# A helical minibinder against a DUF5659 protein

A tryptophan projects from one of the helices of the target, a DUF5659 domain-containing protein from Candidatus Kaiserbacteria, offering both a broad ring and a hydrogen bond donor. The starting design was a 75-residue minibinder whose two helices lay across this ring and the surrounding surface. All structures and outcomes here were computed, not measured, with each effect drawn from a comparison of predicted interfaces.

Target sequence: MGRRDKDTDMTDKTNGNHDIFRTSDLPLAAYLDIAGVPLYQVVHEGNGHGVFEFVDEPGREELVKGWYSGQDPIPSAQAFWQQVRLMKRRLEVEIANTKRT

Starting binder sequence: DADDDDLSVDELFEKLSRLFREYDRRFNALRRSGGAGGDEAIRELQREMHREIMPLLRKLNRKLQEEFARRARDS

Modelled complex:
Amino acid sequence: MGRRDKDTDMTDKTNGNHDIFRTSDLPLAAYLDIAGVPLYQVVHEGNGHGVFEFVDEPGREELVKGWYSGQDPIPSAQAFWQQVRLMKRRLEVEIANTKRT
Amino acid sequence: DADDDDLSVDELFEKLSRLFREYDRRFNALRRSGGAGGDEAIRELQREMHREIMPLLRKLNRKLQEEFARRARDS
């Protein structure tokens, strides 16, 4: 008896989600990264303008709504603040990379 | 509050760090005490923090963008 759990819909869930959520709000990007939304890439669109692109998963929209509405607590100020610094460094790297190429 | 627009990136960092520490402390005290009103007291504190911190985070993001634009031109 063939088992559909071997060759089925788990792949469909991952394949069916090609969407990218883009934001230039660096504190929001730090929040999403802490919350576990996968960061796909950081894009430097010129003139120092950075865009953080996340793999859009179920739940991301609610996290963004919660962030702007004040519904979701920040887990720790220190963790969030370190994450802001990390996102800043990631953008700095992308800016430097586009200048070298 | 008029001085917030003149704050440097470093000064905004310091102000936000202080505010986050104060709010973390207030949240922890509410959770430990079981505070009157329970979940509603925590949600009200969340709204208070959001009102104070979000304008500062918007200013920080704007100032960081301005700094990055300057760096991109110069380096």

Every replacement was made in the binder. Each variant was built on, and compared with, the best design up to that point, called the working design.

## The second helix and the binder's tail

For the Gln65Tyr variant, the interface was predicted to bind better. The glutamine, on the second helix, had only grazed the target's Ser24 and His49. Tyrosine lay against the target's Ser24, His49, Gly50 and Leu91 and formed hydrogen bonds to the backbone of Ser24 and Gly50. A large ring with a polar tip apparently suited this mixture of nonpolar surface and exposed backbone. The variant became the working design.

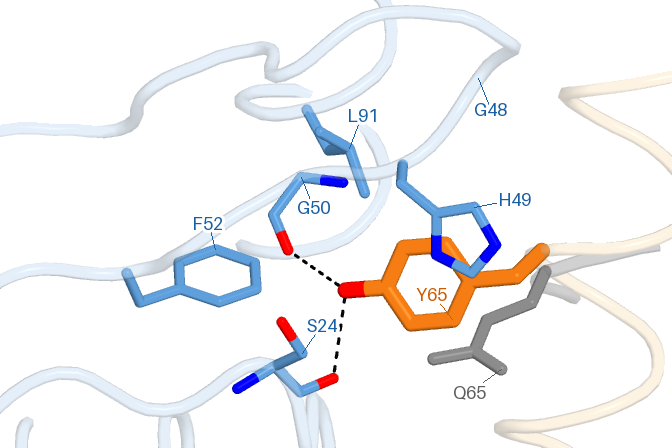
Gln65Tyr beside the target's Ser24, His49, Gly50 and Leu91, with the old side chain gray, the new one orange and target residues blue. Here and below, any dashes link polar atoms that lie close in one sampled model; the text goes by what most predictions agree on, which may be fewer bonds.

Phe68Leu with Ser75Asp amounted to a roughly neutral change in predicted binding. Leucine kept the phenylalanine's contacts with the target's Gly48, Leu91 and Ile95, giving up Glu92. At the binder's C-terminus, aspartate lost the serine's hydrogen bond to the target's Lys99. Neither the ring nor that bond seemed essential, but the working design stayed as it was.

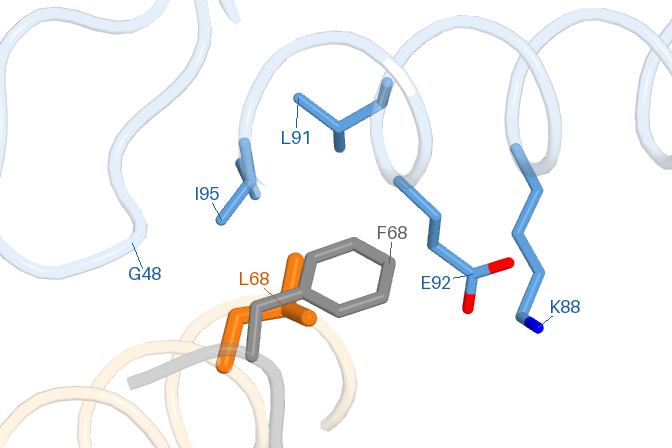
Phe68Leu among the target's Gly48, Leu91, Glu92 and Ile95.

Ser75Asp alone seemed to leave predicted affinity about where it was, and was not kept. The hydrogen bond gave way to fleeting contact with the target's Lys99 and Thr101. Chain ends are often mobile, which may explain why the bond counted for little. The result also implied that Phe68Leu had been close to neutral.

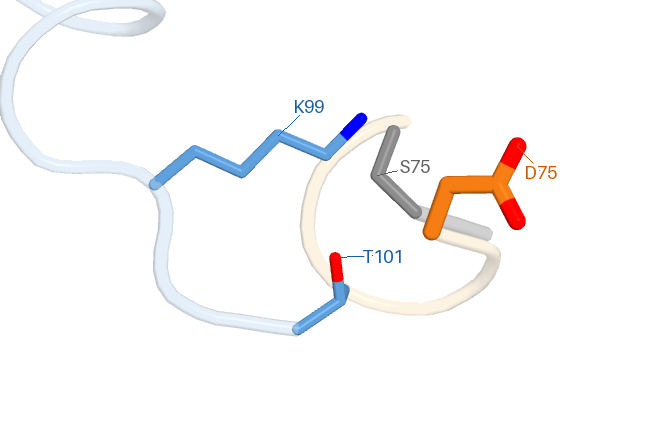
Ser75Asp near the target's Lys99 and Thr101.

## The hydrophobic center and its borders

After Leu57Pro, modelled binding moved sharply downward from that of the working design. Leucine had reached from the middle of the second helix to the target's Pro27, Trp67 and Phe80, whereas proline met only Pro27. Proline also lacks the amide hydrogen needed for helical hydrogen bonding, so lost packing and a strained helix may both have contributed. Leu57 was retained.

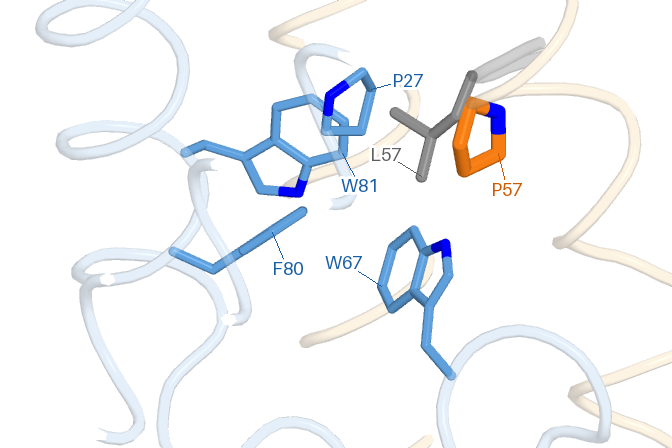
Leu57Pro facing the target's Pro27, Trp67, Phe80 and Trp81.

According to the model, Met54Gln, Leu57Glu and Ser75Asn together likely diminished binding greatly. Methionine had rested against the target's Trp67 and Tyr68, but glutamine only brushed Tyr68. Glutamate kept the target's Pro27 and Trp67 and lost Phe80, while asparagine gave up the hydrogen bond to Lys99. Placing polar groups, one of them charged, against aromatic rings was a plausible cause, though no single replacement could be blamed. The variant was discarded.

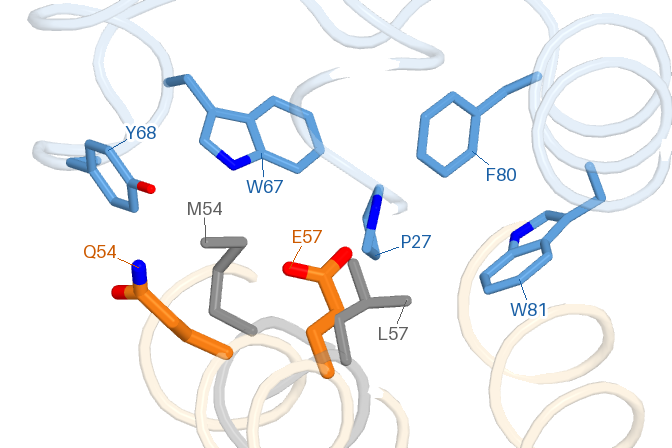
Leu57Glu and Met54Gln beside the target's Pro27, Trp67, Tyr68 and Phe80.

With Leu64Phe, the interface was predicted to bind worse. Leucine had lain against the target's Lys88, and phenylalanine added Leu26 and Val84. Elsewhere, however, the binder's Ser17 and Gln46 lost their packing with the target's Trp81 and Pro73, respectively. The bulkier ring may have shifted the binder, offsetting its local gains. Leu64 stayed.

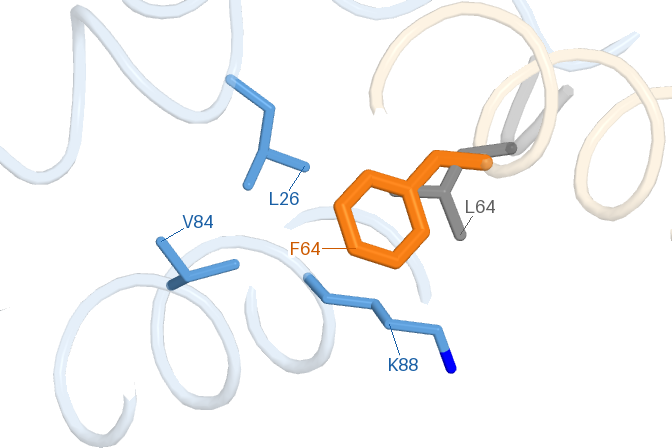
Leu64Phe among the target's Leu26, Val84 and Lys88.

The combination of Asp24Val, Gln46Asn and Leu64Tyr was a large downgrade to predicted binding and was dropped. On the first helix, valine lost the aspartate's light contact with the target's Ala77 and Gln78. Asparagine still met the target's Pro73, and tyrosine reached Leu26 as well as Lys88. Once again an aromatic residue at binder position 64 coincided with lost packing at Ser17, although the other replacements could have shared responsibility.

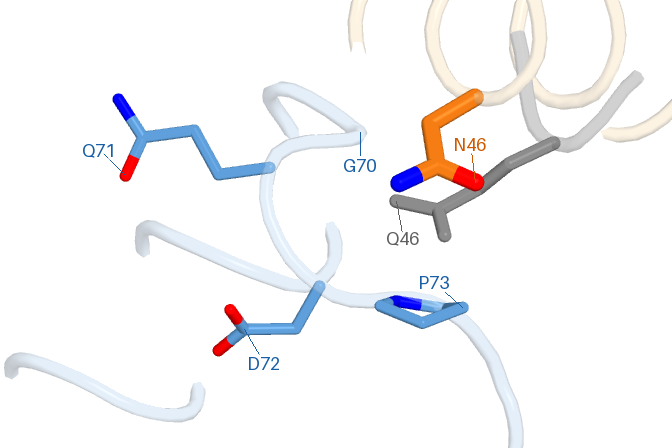
Gln46Asn beside the target's loop from Gly70 to Pro73.

Phe20Lys, Asp24Glu and Met54Tyr appeared to leave predicted affinity lower, and were not adopted. The binder's Phe20 had nestled among the target's Ile74, Ala77, Phe80 and Trp81, of which lysine retained only Ala77. Glutamate made only glancing contacts, as aspartate had, and tyrosine kept the target's Tyr68 but lost Trp67. Exchanging a well-enclosed ring for a charged chain was the likeliest cost, though it was not tested alone.

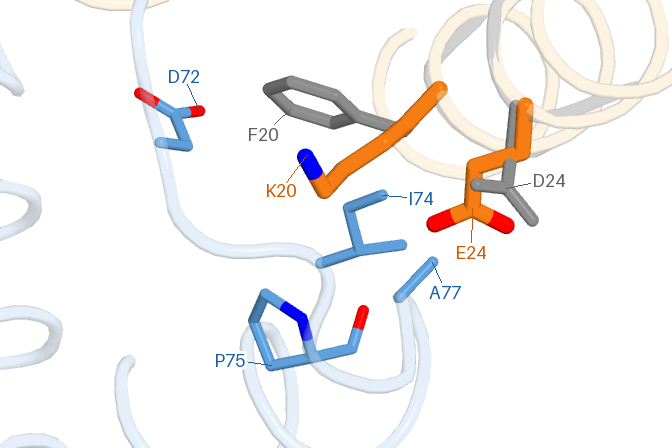
Phe20Lys and Asp24Glu near the target's Ile74, Pro75 and Ala77, with the old binder laid onto the new pose.

## Around the target's Trp81 and the outer surfaces

Following Leu16Gly, Phe68Leu and Ala72Glu, modelled binding moved upward. Glycine kept only a trace of Leu16's contact with the target's Trp81, and Leu68 again met the target's Gly48, Leu91 and Ile95. Where alanine had skimmed the target's Gly48, the longer glutamate lay against Asn47. That reach toward a polar loop may have helped, but the credit could not be divided. All three replacements entered the working design.

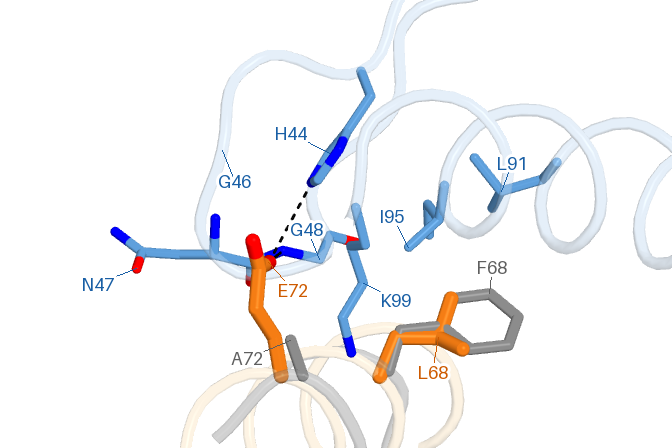
Phe68Leu and Ala72Glu near the target's Asn47, Gly48, Leu91, Ile95 and Lys99.

From what the model showed, Phe13Pro with Ser17Trp likely weakened binding severely. Phenylalanine had spanned the target's Trp81, Val84, Arg85 and Lys88, while proline touched only Trp81. The new tryptophan lay against the target's Ala77, Gln78 and Trp81, but lacked the serine's hydrogen bonds to Trp81 and Arg85. Its bulk apparently could not compensate for those losses and a proline in the first helix. The pair was set aside.

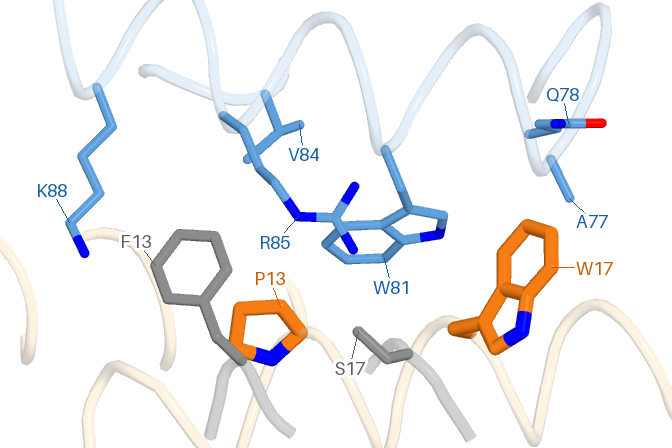
Phe13Pro and Ser17Trp along the target's Ala77, Gln78, Trp81, Val84, Arg85 and Lys88.

For the variant carrying Glu14Ala, Glu44Ala and Lys59Thr, the interface was predicted to bind better. None of these positions had a lasting contact with the target before or after, so direct contacts did not explain the gain. Elsewhere, the binder's Asp24 settled against the target's Gln78, and its Asn61 formed a hydrogen bond to the backbone of the target's Ser24, perhaps through a small adjustment of the helices. This became the working design.

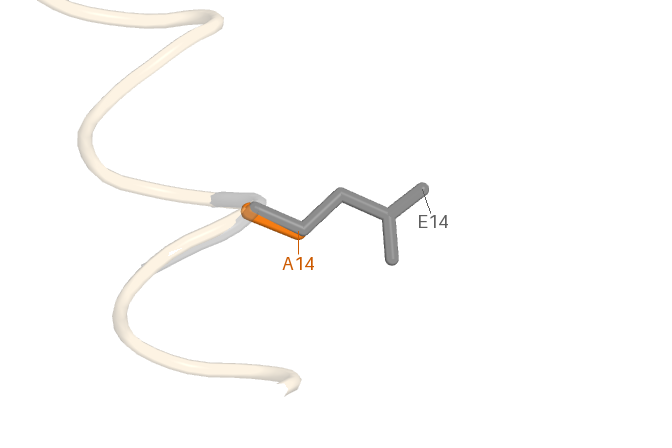
Glu14Ala, with no target residue close enough to be drawn.

Asp24Ala, Gln46Leu and Ser75Asn were together a steep downgrade to computed binding. Alanine lost the aspartate's contact with the target's Gln78, leucine met Pro73 as glutamine had, and the terminal residue remained at the fringe of Lys99. The binder's Ser17 also lost its hydrogen bonds to the target's Trp81 and Arg85, suggesting that the first helix was less well seated. The variant was not kept.

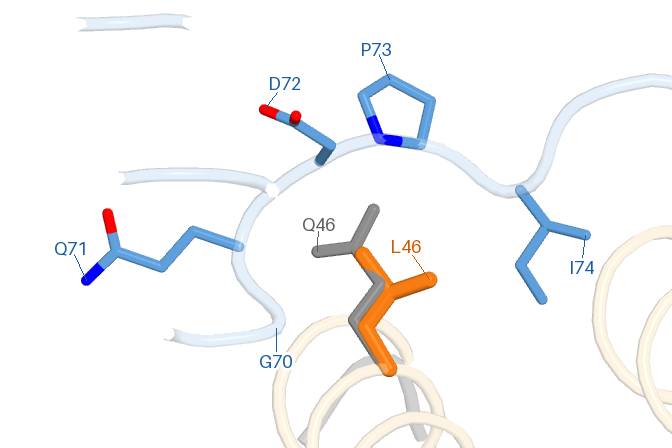
Gln46Leu beside the target's Gly70 to Ile74, with the old binder laid onto the new pose.

It seemed that Asp39Ala with Leu60Ile left predicted affinity higher. Binder position 39 stayed clear of the target, but isoleucine rested against the target's Trp81, which leucine had only grazed. Branching closer to the backbone may have placed its nonpolar surface better, although Asp39Ala could have acted indirectly. Both were carried forward, even though the binder's Asn61 lost its hydrogen bond to the target's Ser24.

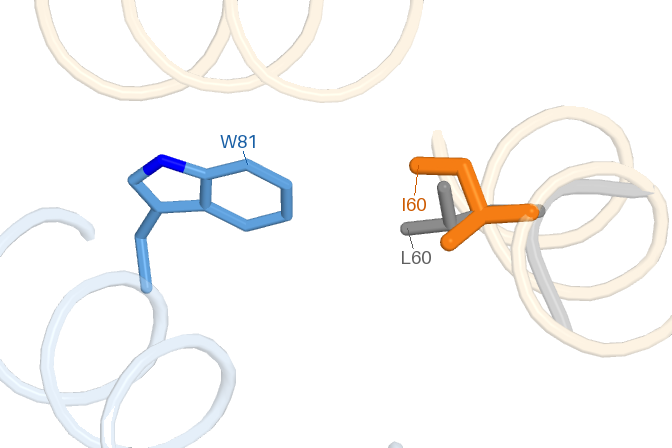
Leu60Ile beside the target's Trp81.

## The rim of the interface

After Asp5Glu, Glu48Lys and Ser75Asn, modelled binding moved neither clearly up nor down. Binder positions 5 and 48 made no sustained contact with the target in either form, and asparagine, like serine, only brushed the target's Lys99. Even a charge reversal seemed to be tolerated away from the interface. The working design was unchanged.

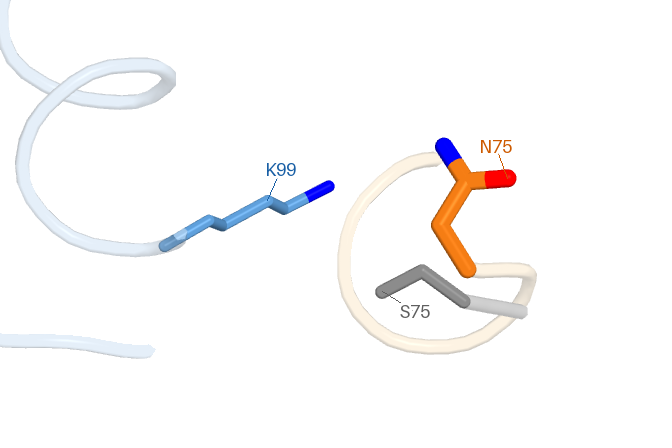
Ser75Asn near the target's Lys99.

In the model, Asp24Ala with Gln46Leu likely diminished binding. Leucine made firmer contact with the target's Pro73 than glutamine had, but alanine traded the aspartate's contact with Gln78 for a faint one with Ala77. Every variant that replaced the binder's Asp24 had now fared worse, which suggested that it had a role, although it was never changed alone. The pair was discarded.

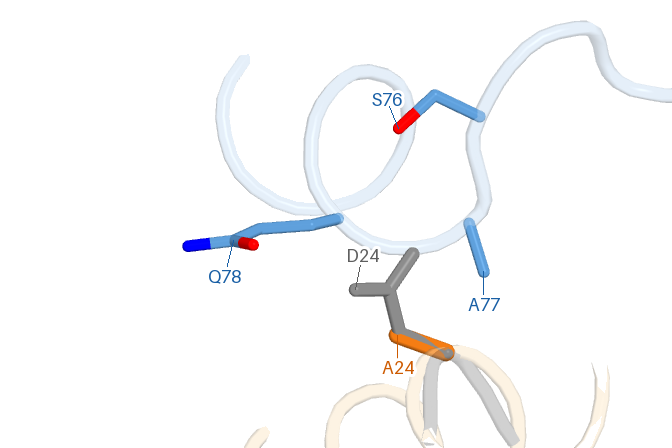
Asp24Ala near the target's Ser76, Ala77 and Gln78.

For the Leu68Lys variant, the interface was predicted to bind worse. Lysine kept the target's Gly48 and Ile95 and gained a salt bridge with Glu92, but lost Leu91 and brought its positive charge close to Lys88. Since both phenylalanine and leucine had served here, nonpolar coverage seemed more valuable than an ion pair next to a like charge. Leu68 remained.

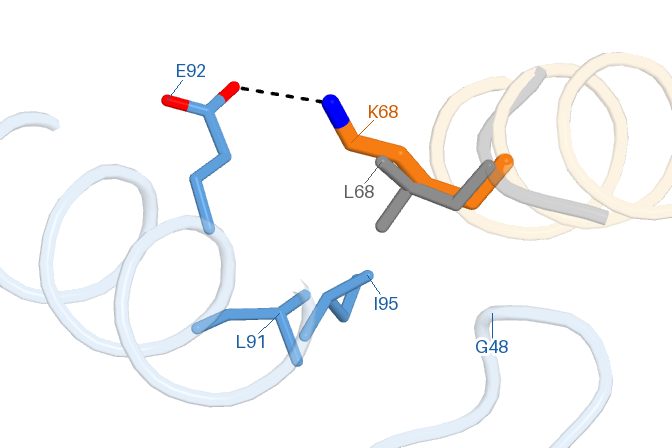
Leu68Lys among the target's Gly48, Leu91, Glu92 and Ile95.

Phe27Leu, Asn28Asp and Ser75Asn together were a downgrade to predicted binding and were not retained. Binder positions 27 and 28, on the first helix, had no persistent target contact before or after, and position 75 still only skimmed the target's Lys99. The binder's Met54 did lose contact with the target's Tyr68. Altered packing within the binder was possible, but the contacts left the cause unclear.

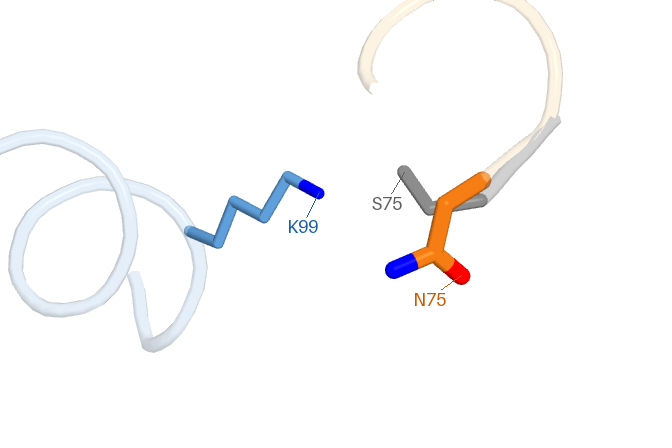
Ser75Asn beside the target's Lys99.

Arg32Ala with Ser75Asn appeared to leave predicted affinity about where it was. Neither arginine nor alanine at binder position 32 engaged the target, and the marginal contact with the target's Lys99 persisted, so there was little at the interface to gain or lose. The working design stood.

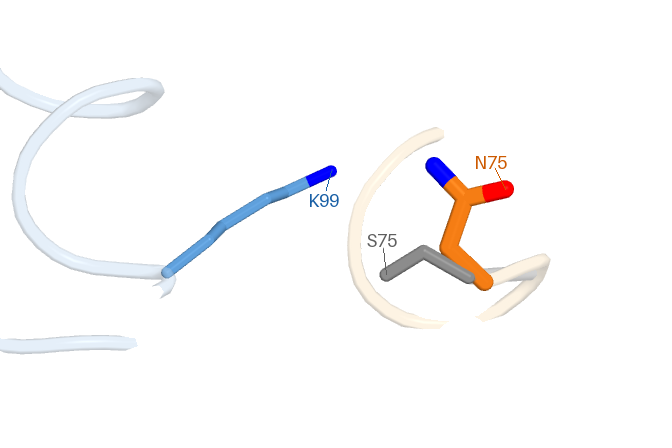
Ser75Asn next to the target's Lys99.

## What the target favors

The best design overall carried Glu14Ala, Leu16Gly, Asp39Ala, Glu44Ala, Lys59Thr, Leu60Ile, Gln65Tyr, Phe68Leu and Ala72Glu. It was predicted to bind far better than the starting design, with a confidently modelled interface.

Final binder sequence: DADDDDLSVDELFAKGSRLFREYDRRFNALRRSGGAGGAEAIRALQREMHREIMPLLRTINRKLYEELARRERDS

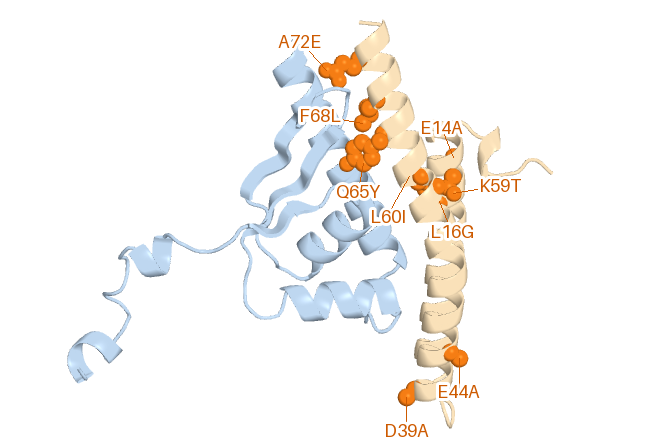
The final complex, with the target pale blue, the binder pale orange and side chains that differ from the start shown as orange spheres.

The predictions favored a hydrophobic center, with the binder's Phe13, Phe20 and Ile60 around the target's Trp81, and its Met54 and Leu57 covering the patch formed by the target's Pro27, Trp67, Tyr68 and Phe80. Leucine was preferred to an aromatic ring at binder position 64, and a nonpolar side chain to lysine at position 68.

Among polar contacts, the clearest predicted benefit came from the binder's Tyr65, which combined ring packing with hydrogen bonds to the target's backbone. The binder's His50 and Asn61 also bonded to backbone, and its small Ser17 to the target's Trp81. Keeping the binder's Asp24 and placing glutamate at position 72 were favored with less certainty, since neither was tested alone, while position 75 appeared tolerant.

The predictions argued against proline in the contacting helices, charged side chains on the hydrophobic patches, and extra bulk that gained local contacts at the expense of the fit elsewhere.